The target is a peptidase M15C domain-containing protein.

Target sequence: MINSRKIDDLLPVVQDKARKFLELCHENDIDILITSTYRDAESQNALYAQGRTQPGKIVTNAKAGESWHNHRCAFDVVPIVNGKACWDTKNPVWQTIGSLGKEAGLEWAGDWKRFKEFPHFQYTGGKTLAQLRNGERVA

Starting minibinder sequence: MLSEEDLDEIEEVYELAIGAMDDGYRYFMSDEALDSVYERYLRVLEKYGLEDIYDMLDAVENR

The two are predicted to dock like this:
């Protein structure tokens, strides 16, 4: 069961973009804490089971293979401001790192029209999750 | 204050919204389904004076 925080567990093309993102943020005096990268099928199904067959509250409707994290294509972050993790999404730093992530070639979920996810960055390579689950690869 | 019927509505919308917030699962939803869930979510927030999905979670956890 794998729930990684390591850039090395992302696809090579995504690793390159994540490292560029961190470099851009550092050049702007923003340190980034990576809180999640690769999540394997067992870990995803364990999250799905929460609030259904296991105790707790429902936290996802995604089963194994239904998250970009399962395909090594996504990672979550939090910016470090004044030595502390800044979870306040109204802080302008979030728009700054969102823009830097896009400059690095990532998609930023803070741009989603419905249900924004400010910590989440991903790279899909023009593929859908259905294509990846069917054996296609991000180029 | 909140009836069992009100809490049932909040809980139903919470579970739909959690799915629509998923980074991958949302891509299996049509744009129409995603719009529908989002509109219901915003209406429930307004109806019960809630600010976000975490307020919905608090309501259902404390029912």
């Amino acid at each position: 069961m794998i729930n990684s925080r390591k850039i090395d567990d992302l696809l090579p093309v995504v690793q390159d973009k994540a490292r560029k993102f961190l470099e851009l943020c550092h050049e702007n005096d923003i340190d980034i804490l990576i809180t999640s990268t690769y999540r394997d099928a067992e870990s995803q199904n364990a999250l799905y089971a929460q609030g259904r067959t296991q105790p707790g509250k429902i936290v996802t409707n995604a089963k194994a293979g239904e998250s970009w994290h399962n395909h090594r294509c996504a990672f979550d972050v939090v910016p470090i401001v004044n030595g502390k993790a800044c979870w306040d999404t109204k802080n302008p730093v979030w728009q700054t790192i969102g823009s830097l992530g896009k400059e690095a070639g990532l998609e930023w979920a803070g741009d989603w029209k419905r249900f924004k996810e400010f910590p989440h960055f991903q790279y899909t390579g023009g593929k859908t999750l259905a294509q990846l689950r069917n054996g296609e690869r991000v180029a | 204050m909140l009836s069992e019927e009100d809490l049932d509505e909040i809980e139903e919308v919470y579970e739909l919204a959690i799915g629509a917030m998923d980074d991958g699962y949302r891509y299996f939803m049509s744009d129409e389904a995603l719009d529908s869930v989002y509109e219901r979510y915003l209406r429930v927030l307004e109806k019960y004076g809630l600010e976000d999905i975490y307020d919905m979670l608090d309501a259902v956890e404390n029912r």

Every structure and binding outcome described here is a computed prediction, and none has been measured.

The first variant makes the edits Y25E, Y41G and L57R to the starting design, which serves as the reference until a variant betters it. Together they are a large predicted loss for binding. In the reference, binder loop residue Y25 lies against target N61 and A62 and shares a backbone hydrogen bond with target E66. Binder Y41, in helix 2, rests on target F115, and binder L57, in helix 3, on target K57.

The variant cannot be placed reliably on the target, so its contacts are unknown. Any of the edits could be responsible: glutamate brings acid near acid, arginine brings base near base, and glycine removes an aromatic ring while tending to loosen a helix.

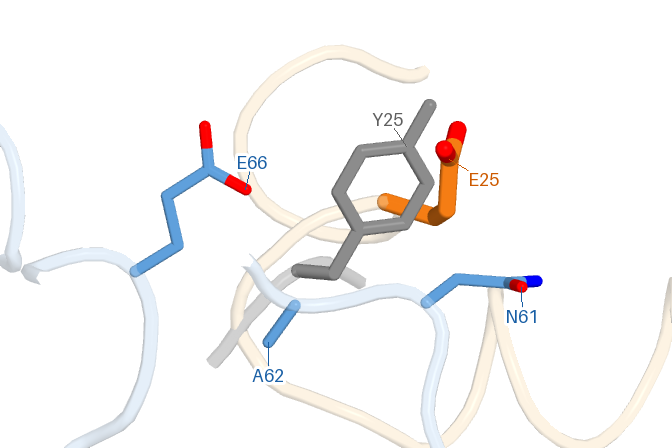
The Y25E edit beside target N61, A62 and E66, with the old side chain in gray, the new one in orange and target residues in blue. These views use one predicted model apiece and draw its polar contacts as dashes; only those that persist from model to model count as bonds in the text.

Given G19A, Y27L and Y38E, the next variant is expected to fall far short of the reference in binding the target. Before the edits, binder G19 in helix 1 only grazes target N61. Binder Y27, in the loop, leans on target W68 and hydrogen-bonds to target E107 and Q122, while binder Y38 in helix 2 covers target R114 and F115. Again no dependable bound structure emerges. Leucine cannot make the hydrogen bonds of tyrosine, and glutamate is a poor partner for a phenyl ring, but the three effects cannot be separated.

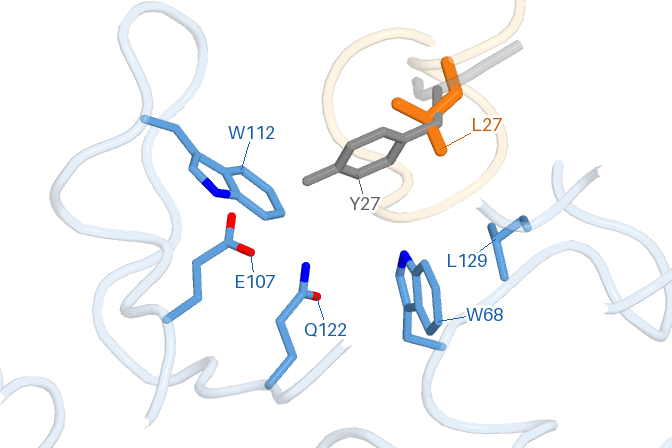
The Y27L edit with target W68, E107, W112, Q122 and L129.

I'd call V37F a heavy loser for predicted binding. Binder V37, in helix 2, is one of several side chains gathered around target F115, and this edit alone leaves the binder without a convincing docked position. Since phenylalanine is also hydrophobic, the likely problem is size: a ring in place of the compact valine may take up space that the target's own ring needs.

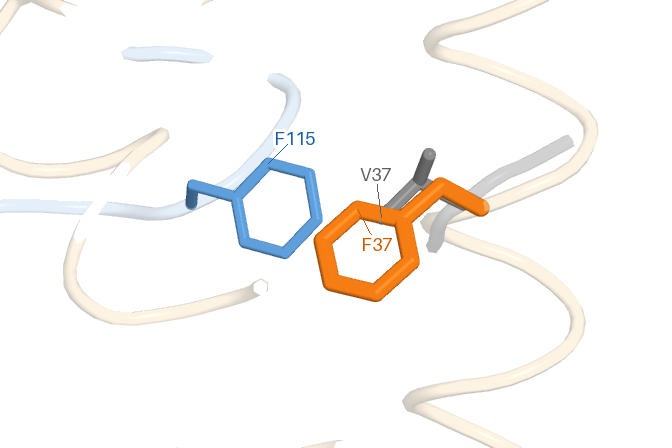
The V37F edit beside target F115.

In silico, Y27D should raise affinity for the target. The binder's loop tyrosine gives up its packing against target W68 and its hydrogen bonds to target E107 and Q122, and the aspartate makes a hydrogen bond to W68 instead. A carboxylate is a good acceptor for the indole NH of tryptophan, and the shorter side chain may let the loop settle more comfortably. A residue with many contacts is therefore still worth questioning. This variant becomes the reference, and D27 is carried forward.

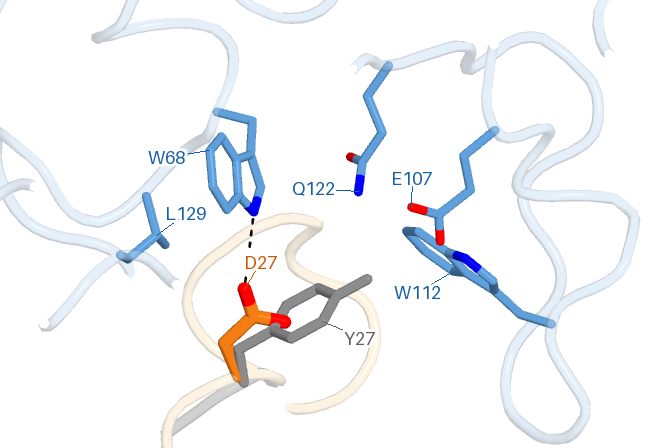
The Y27D edit with target W68, E107, W112, Q122 and L129.

E61M is a predicted loss for binding. Binder position 61, in helix 3, lies against target K57 as either glutamate or methionine, so the contacts alone do not explain the result. A reasonable inference is that the negative charge attracts the lysine even without a steady salt bridge, something neutral methionine cannot do.

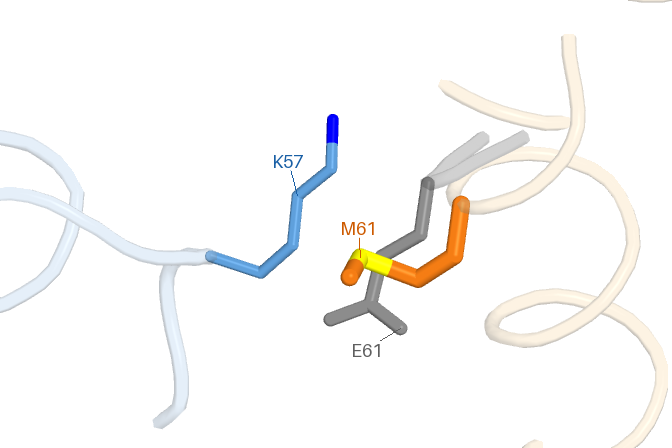
The E61M edit beside target K57.

With D22E and L57M, the variant is expected to bind less well than the reference. Binder D22, in the loop, hydrogen-bonds to target T60 and to the backbone of target N61 and A62, and sits closely against T60 and A62. The longer glutamate keeps the hydrogen bonds but loses the close fit to A62. Binder M57 meets target K57 much as leucine does.

Elsewhere, binder E11 loses a salt bridge to target K57, and binder D23 stops packing against target S67 and comes near the like charge of target E117. These shifts could all be costly, though this variant cannot assign them to either edit.

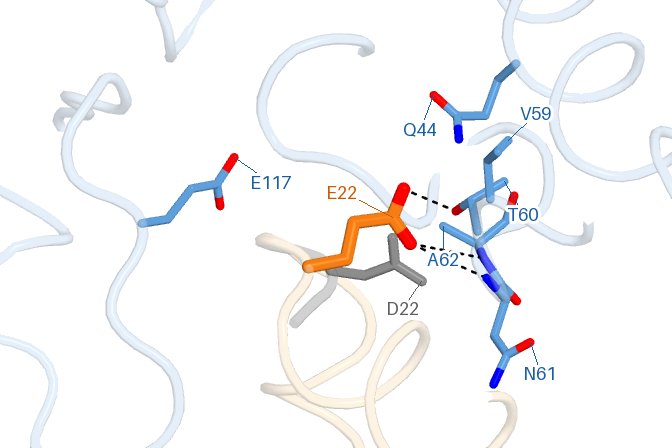
The D22E edit with target Q44, V59, T60, N61, A62 and E117.

Taken alone, D22E is what I'd call a loser for modelled binding. The binder's glutamate again preserves the hydrogen bonds to target T60, N61 and A62 while giving up the packing against A62. In this setting, the extra methylene seems to make the carboxylate a less exact fit. The preceding loss can thus be explained without blaming L57M.

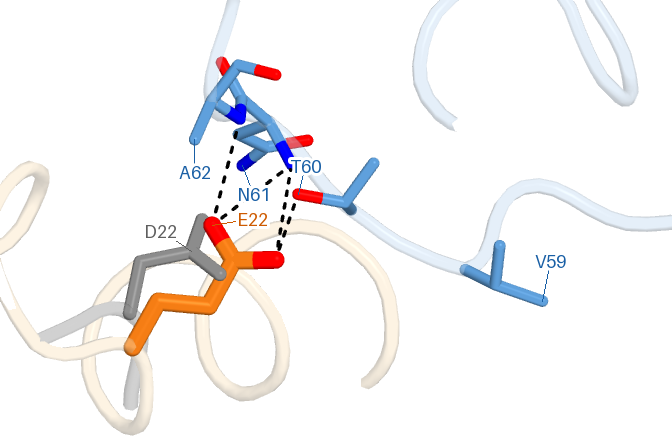
The D22E edit with target V59, T60, N61 and A62.

In silico, F28I together with L57I should lower affinity. Binder F28, in the loop, spans target E66 and L129, whereas isoleucine reaches only E66. Binder position 57 stays in touch with target K57, and binder D23 gains a contact with target W68. Losing the hydrophobic contact with L129 is the most visible explanation, although a β-branched isoleucine in helix 3 may carry its own cost.

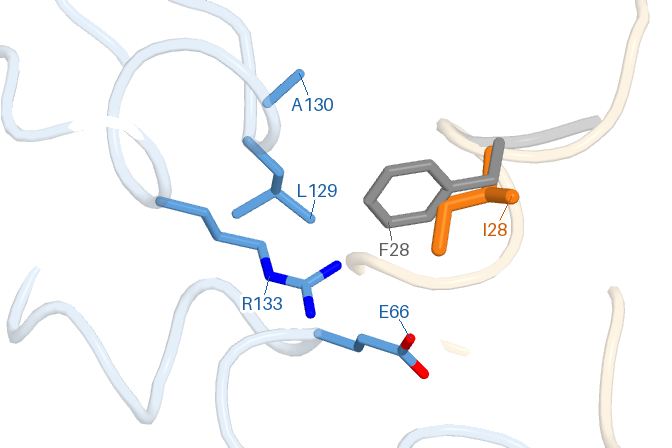
The F28I edit with target E66, L129, A130 and R133.

M21S combined with D22E is a predicted gain for binding. At the end of helix 1, binder S21 still touches target F115, as the larger methionine does. Binder E22 holds target T60 and the backbone of N61 but has no contact with A62. Binder E15 gains a backbone hydrogen bond to target N61, while binder D23 and L34 lose their packing against target S67 and F115, respectively.

Because D22E alone is unfavorable against the same reference, M21S makes the difference here, although its effect without E22 is untested. Perhaps the smaller side chain lets the helix end and loop shift enough to suit glutamate. Both edits join Y27D in the new reference.

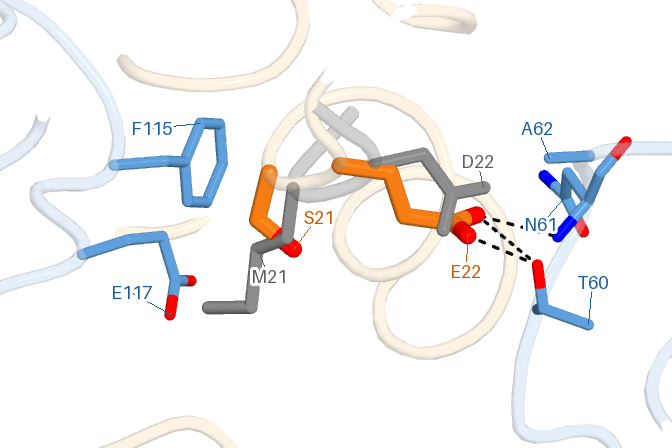
The D22E and M21S edits with target T60, N61, A62, F115 and E117.

Given I18L and L57M, the variant is expected to roughly equal the reference in binding. Binder I18, in helix 1, rests on target V59 alone, and leucine extends that contact to target I58 and T60. Binder M57 remains against target K57. However, binder E11 loses its salt bridge to target K57, binder E15 its contact with target I58, and binder R26 its hydrogen bond to the backbone of target F115. The gains and losses appear to cancel, and the reference stands.

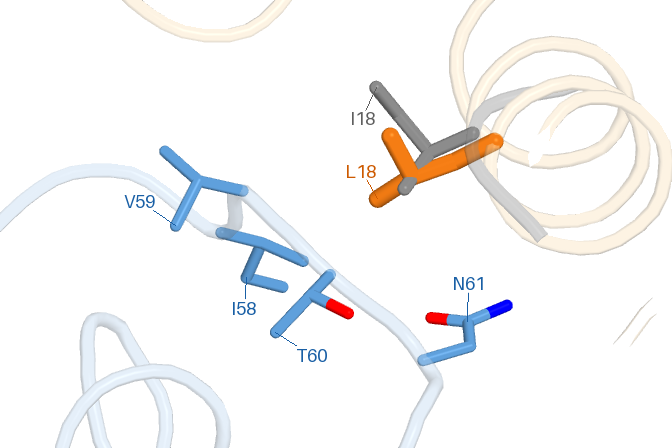
The I18L edit with target I58, V59, T60 and N61.

I'd call L2Y about neutral for predicted binding. Position 2 lies in the loop at the binder's amino terminus, where neither leucine nor tyrosine makes lasting contact with the target. The new ring has no evident partner, and the edit is not kept.

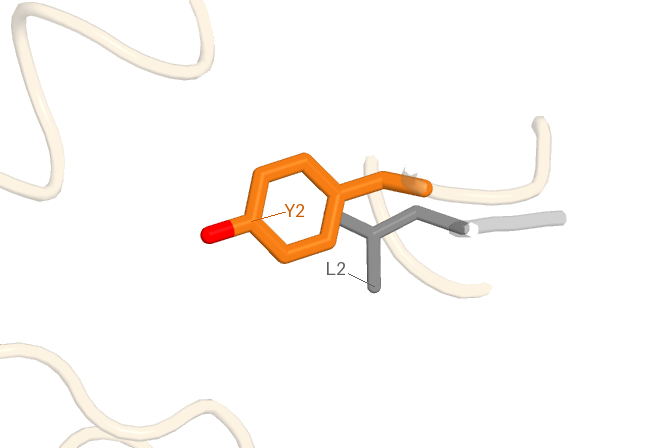
The L2Y edit, with no target residue near enough to be drawn.

In silico, I18L paired with E61M should lower affinity sharply. Binder L18 again extends from target V59 to I58 and T60, and binder M61 settles against target K57, which the glutamate only brushes in this reference. Binder E22 gains a hydrogen bond to the backbone of target A62. Lost are the salt bridge from binder E11 to target K57 and the contacts of binder E15 and F28 with target I58 and E66, respectively.

One reading, consistent with the earlier result for E61M, is that the target lysine is now deprived of both acidic neighbors and that added packing cannot compensate.

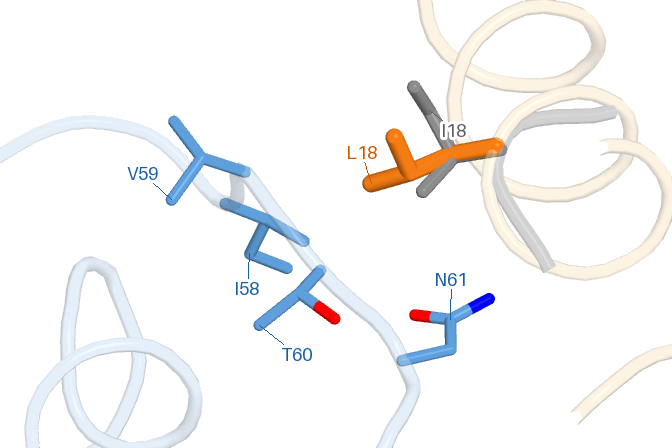
The I18L edit beside target I58, V59, T60 and N61.

The combination of I18L, D31E and Y54D is a computed gain for binding. Binder L18 once more covers target I58, V59 and T60. In helix 2, binder E31 keeps the salt bridge and backbone hydrogen bond that aspartate makes with target R114. Binder position 54, in helix 3, has no persistent target contact before or after. Binder D35 adds a salt bridge to target K113, and binder R26 is no longer close to the like charge of target R114, although binder E11 and E15 again lose their contacts with target K57 and I58.

Better charge matching around target K113 and R114 is a plausible cause, but no single edit can take the credit. All three pass into the new reference.

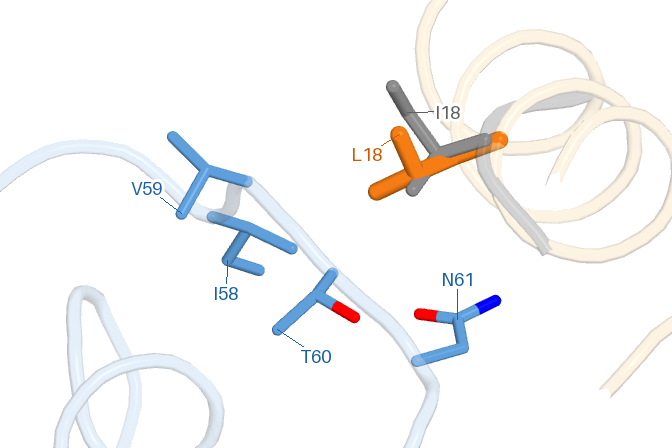
The I18L edit, shown with target I58, V59, T60 and N61.

Given E61D, the variant is expected to bind about as well as the reference. Binder E61 now both touches target K57 and forms a salt bridge with it, and aspartate does the same. Set beside the methionine variants, this suggests that charge matters more than side-chain length here. The reference keeps E61.

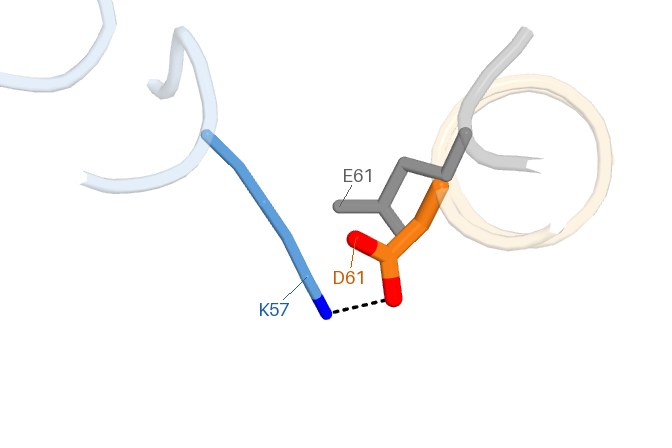
The E61D edit beside target K57.

I'd call the set of E22D, Y25Q and E61F a loser for predicted binding, by a wide margin. Shortening binder E22 preserves the hydrogen bond to target T60 but sacrifices the packing there and the bond to the backbone of target N61. Binder Q25 stays against target N61 and A62 and hydrogen-bonds to E66 and the N61 backbone, but lacks the tyrosine's backbone-to-backbone bond with E66. Binder F61 touches target K57 without a salt bridge. Binder L18 trades target I58 for N61, and binder D23 and F28 gain packing against target S67 and A130, respectively.

Each edit removes a polar interaction, so all may contribute. Aspartate at position 22, preferred beside M21, makes fewer contacts in these altered surroundings.

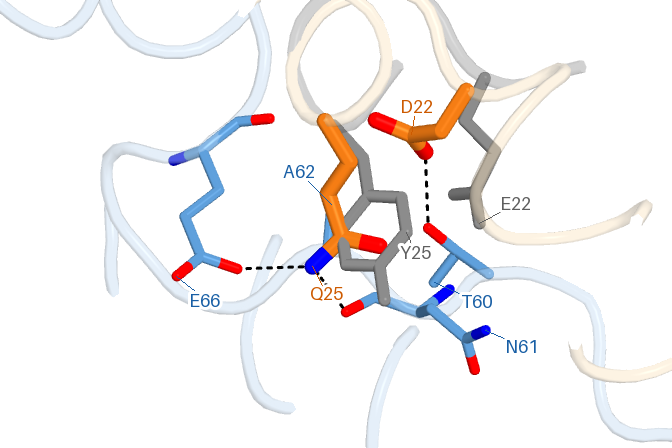
The Y25Q and E22D edits with target T60, N61, A62 and E66.

In silico, E22N should lower affinity greatly. Where binder E22 grips target T60 and the backbone of N61, asparagine only skims target T60, A62 and E66. New packing of binder D23 against target S67, and of binder F28 against target A130, does not make up the difference. Since aspartate is similar in length and still bonds to T60, the missing carboxylate is the likelier cause: a neutral amide is a weaker acceptor for hydroxyl and backbone NH groups.

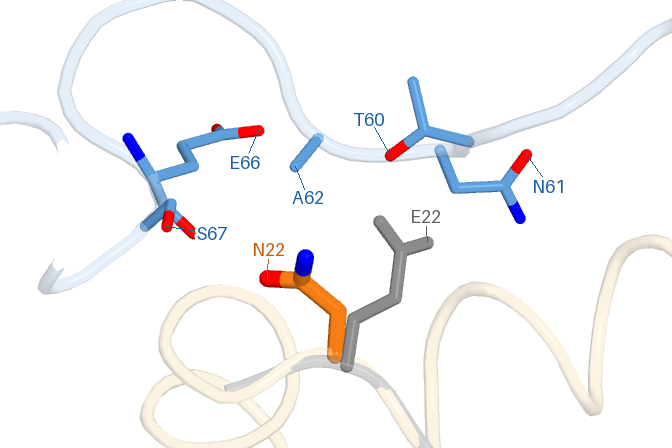
The E22N edit with target T60, N61, A62, E66 and S67.

The best design overall carries I18L, M21S, D22E, Y27D, D31E and Y54D. It is predicted to bind far better than the starting design, and its interface is modelled with confidence.

Final sequence: MLSEEDLDEIEEVYELALGASEDGYRDFMSEEALDSVYERYLRVLEKYGLEDIDDMLDAVENR

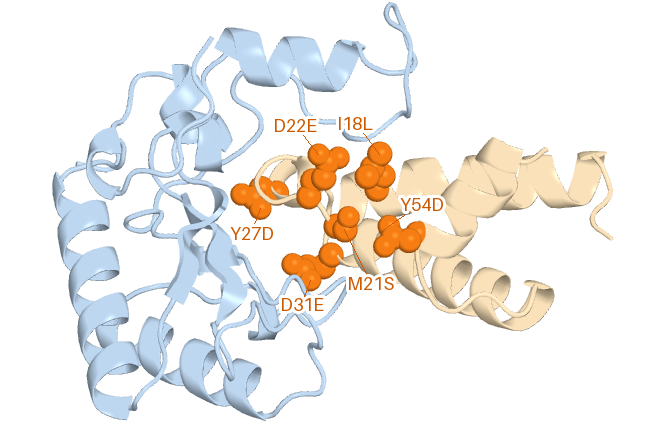
The whole final complex, with the target in pale blue, the binder in pale orange and the side chains that differ from the start as orange spheres.

The predictions favor a binder that surrounds target F115 while leaving room for it. Small side chains at binder positions 17, 20 and 21 share this task with a compact V37 and the rings of Y38 and Y41. Phenylalanine at 37 should be avoided. Replacing either tyrosine also fares badly, though each is tested only alongside other edits.

In the binder's loop, the predictions favor a carboxylate at 22 for target T60 and N61, with aspartate preferred beside M21 and glutamate serving well beside S21. They also favor aspartate at 27 for target W68. On less direct evidence, it is prudent to keep binder Y25 against target N61 and A62, and a side chain at 28 large enough to reach target L129. Binder position 18 accommodates either isoleucine or leucine against target V59.

The target's basic residues are best met, in these models, by acids: binder positions 31 and 35 for target R114 and K113, and glutamate or aspartate at binder position 61 for target K57. The exchanges to avoid are a neutral amide for the acid at 22 and a hydrophobic side chain for the acid at 61, even when the latter still touches the target.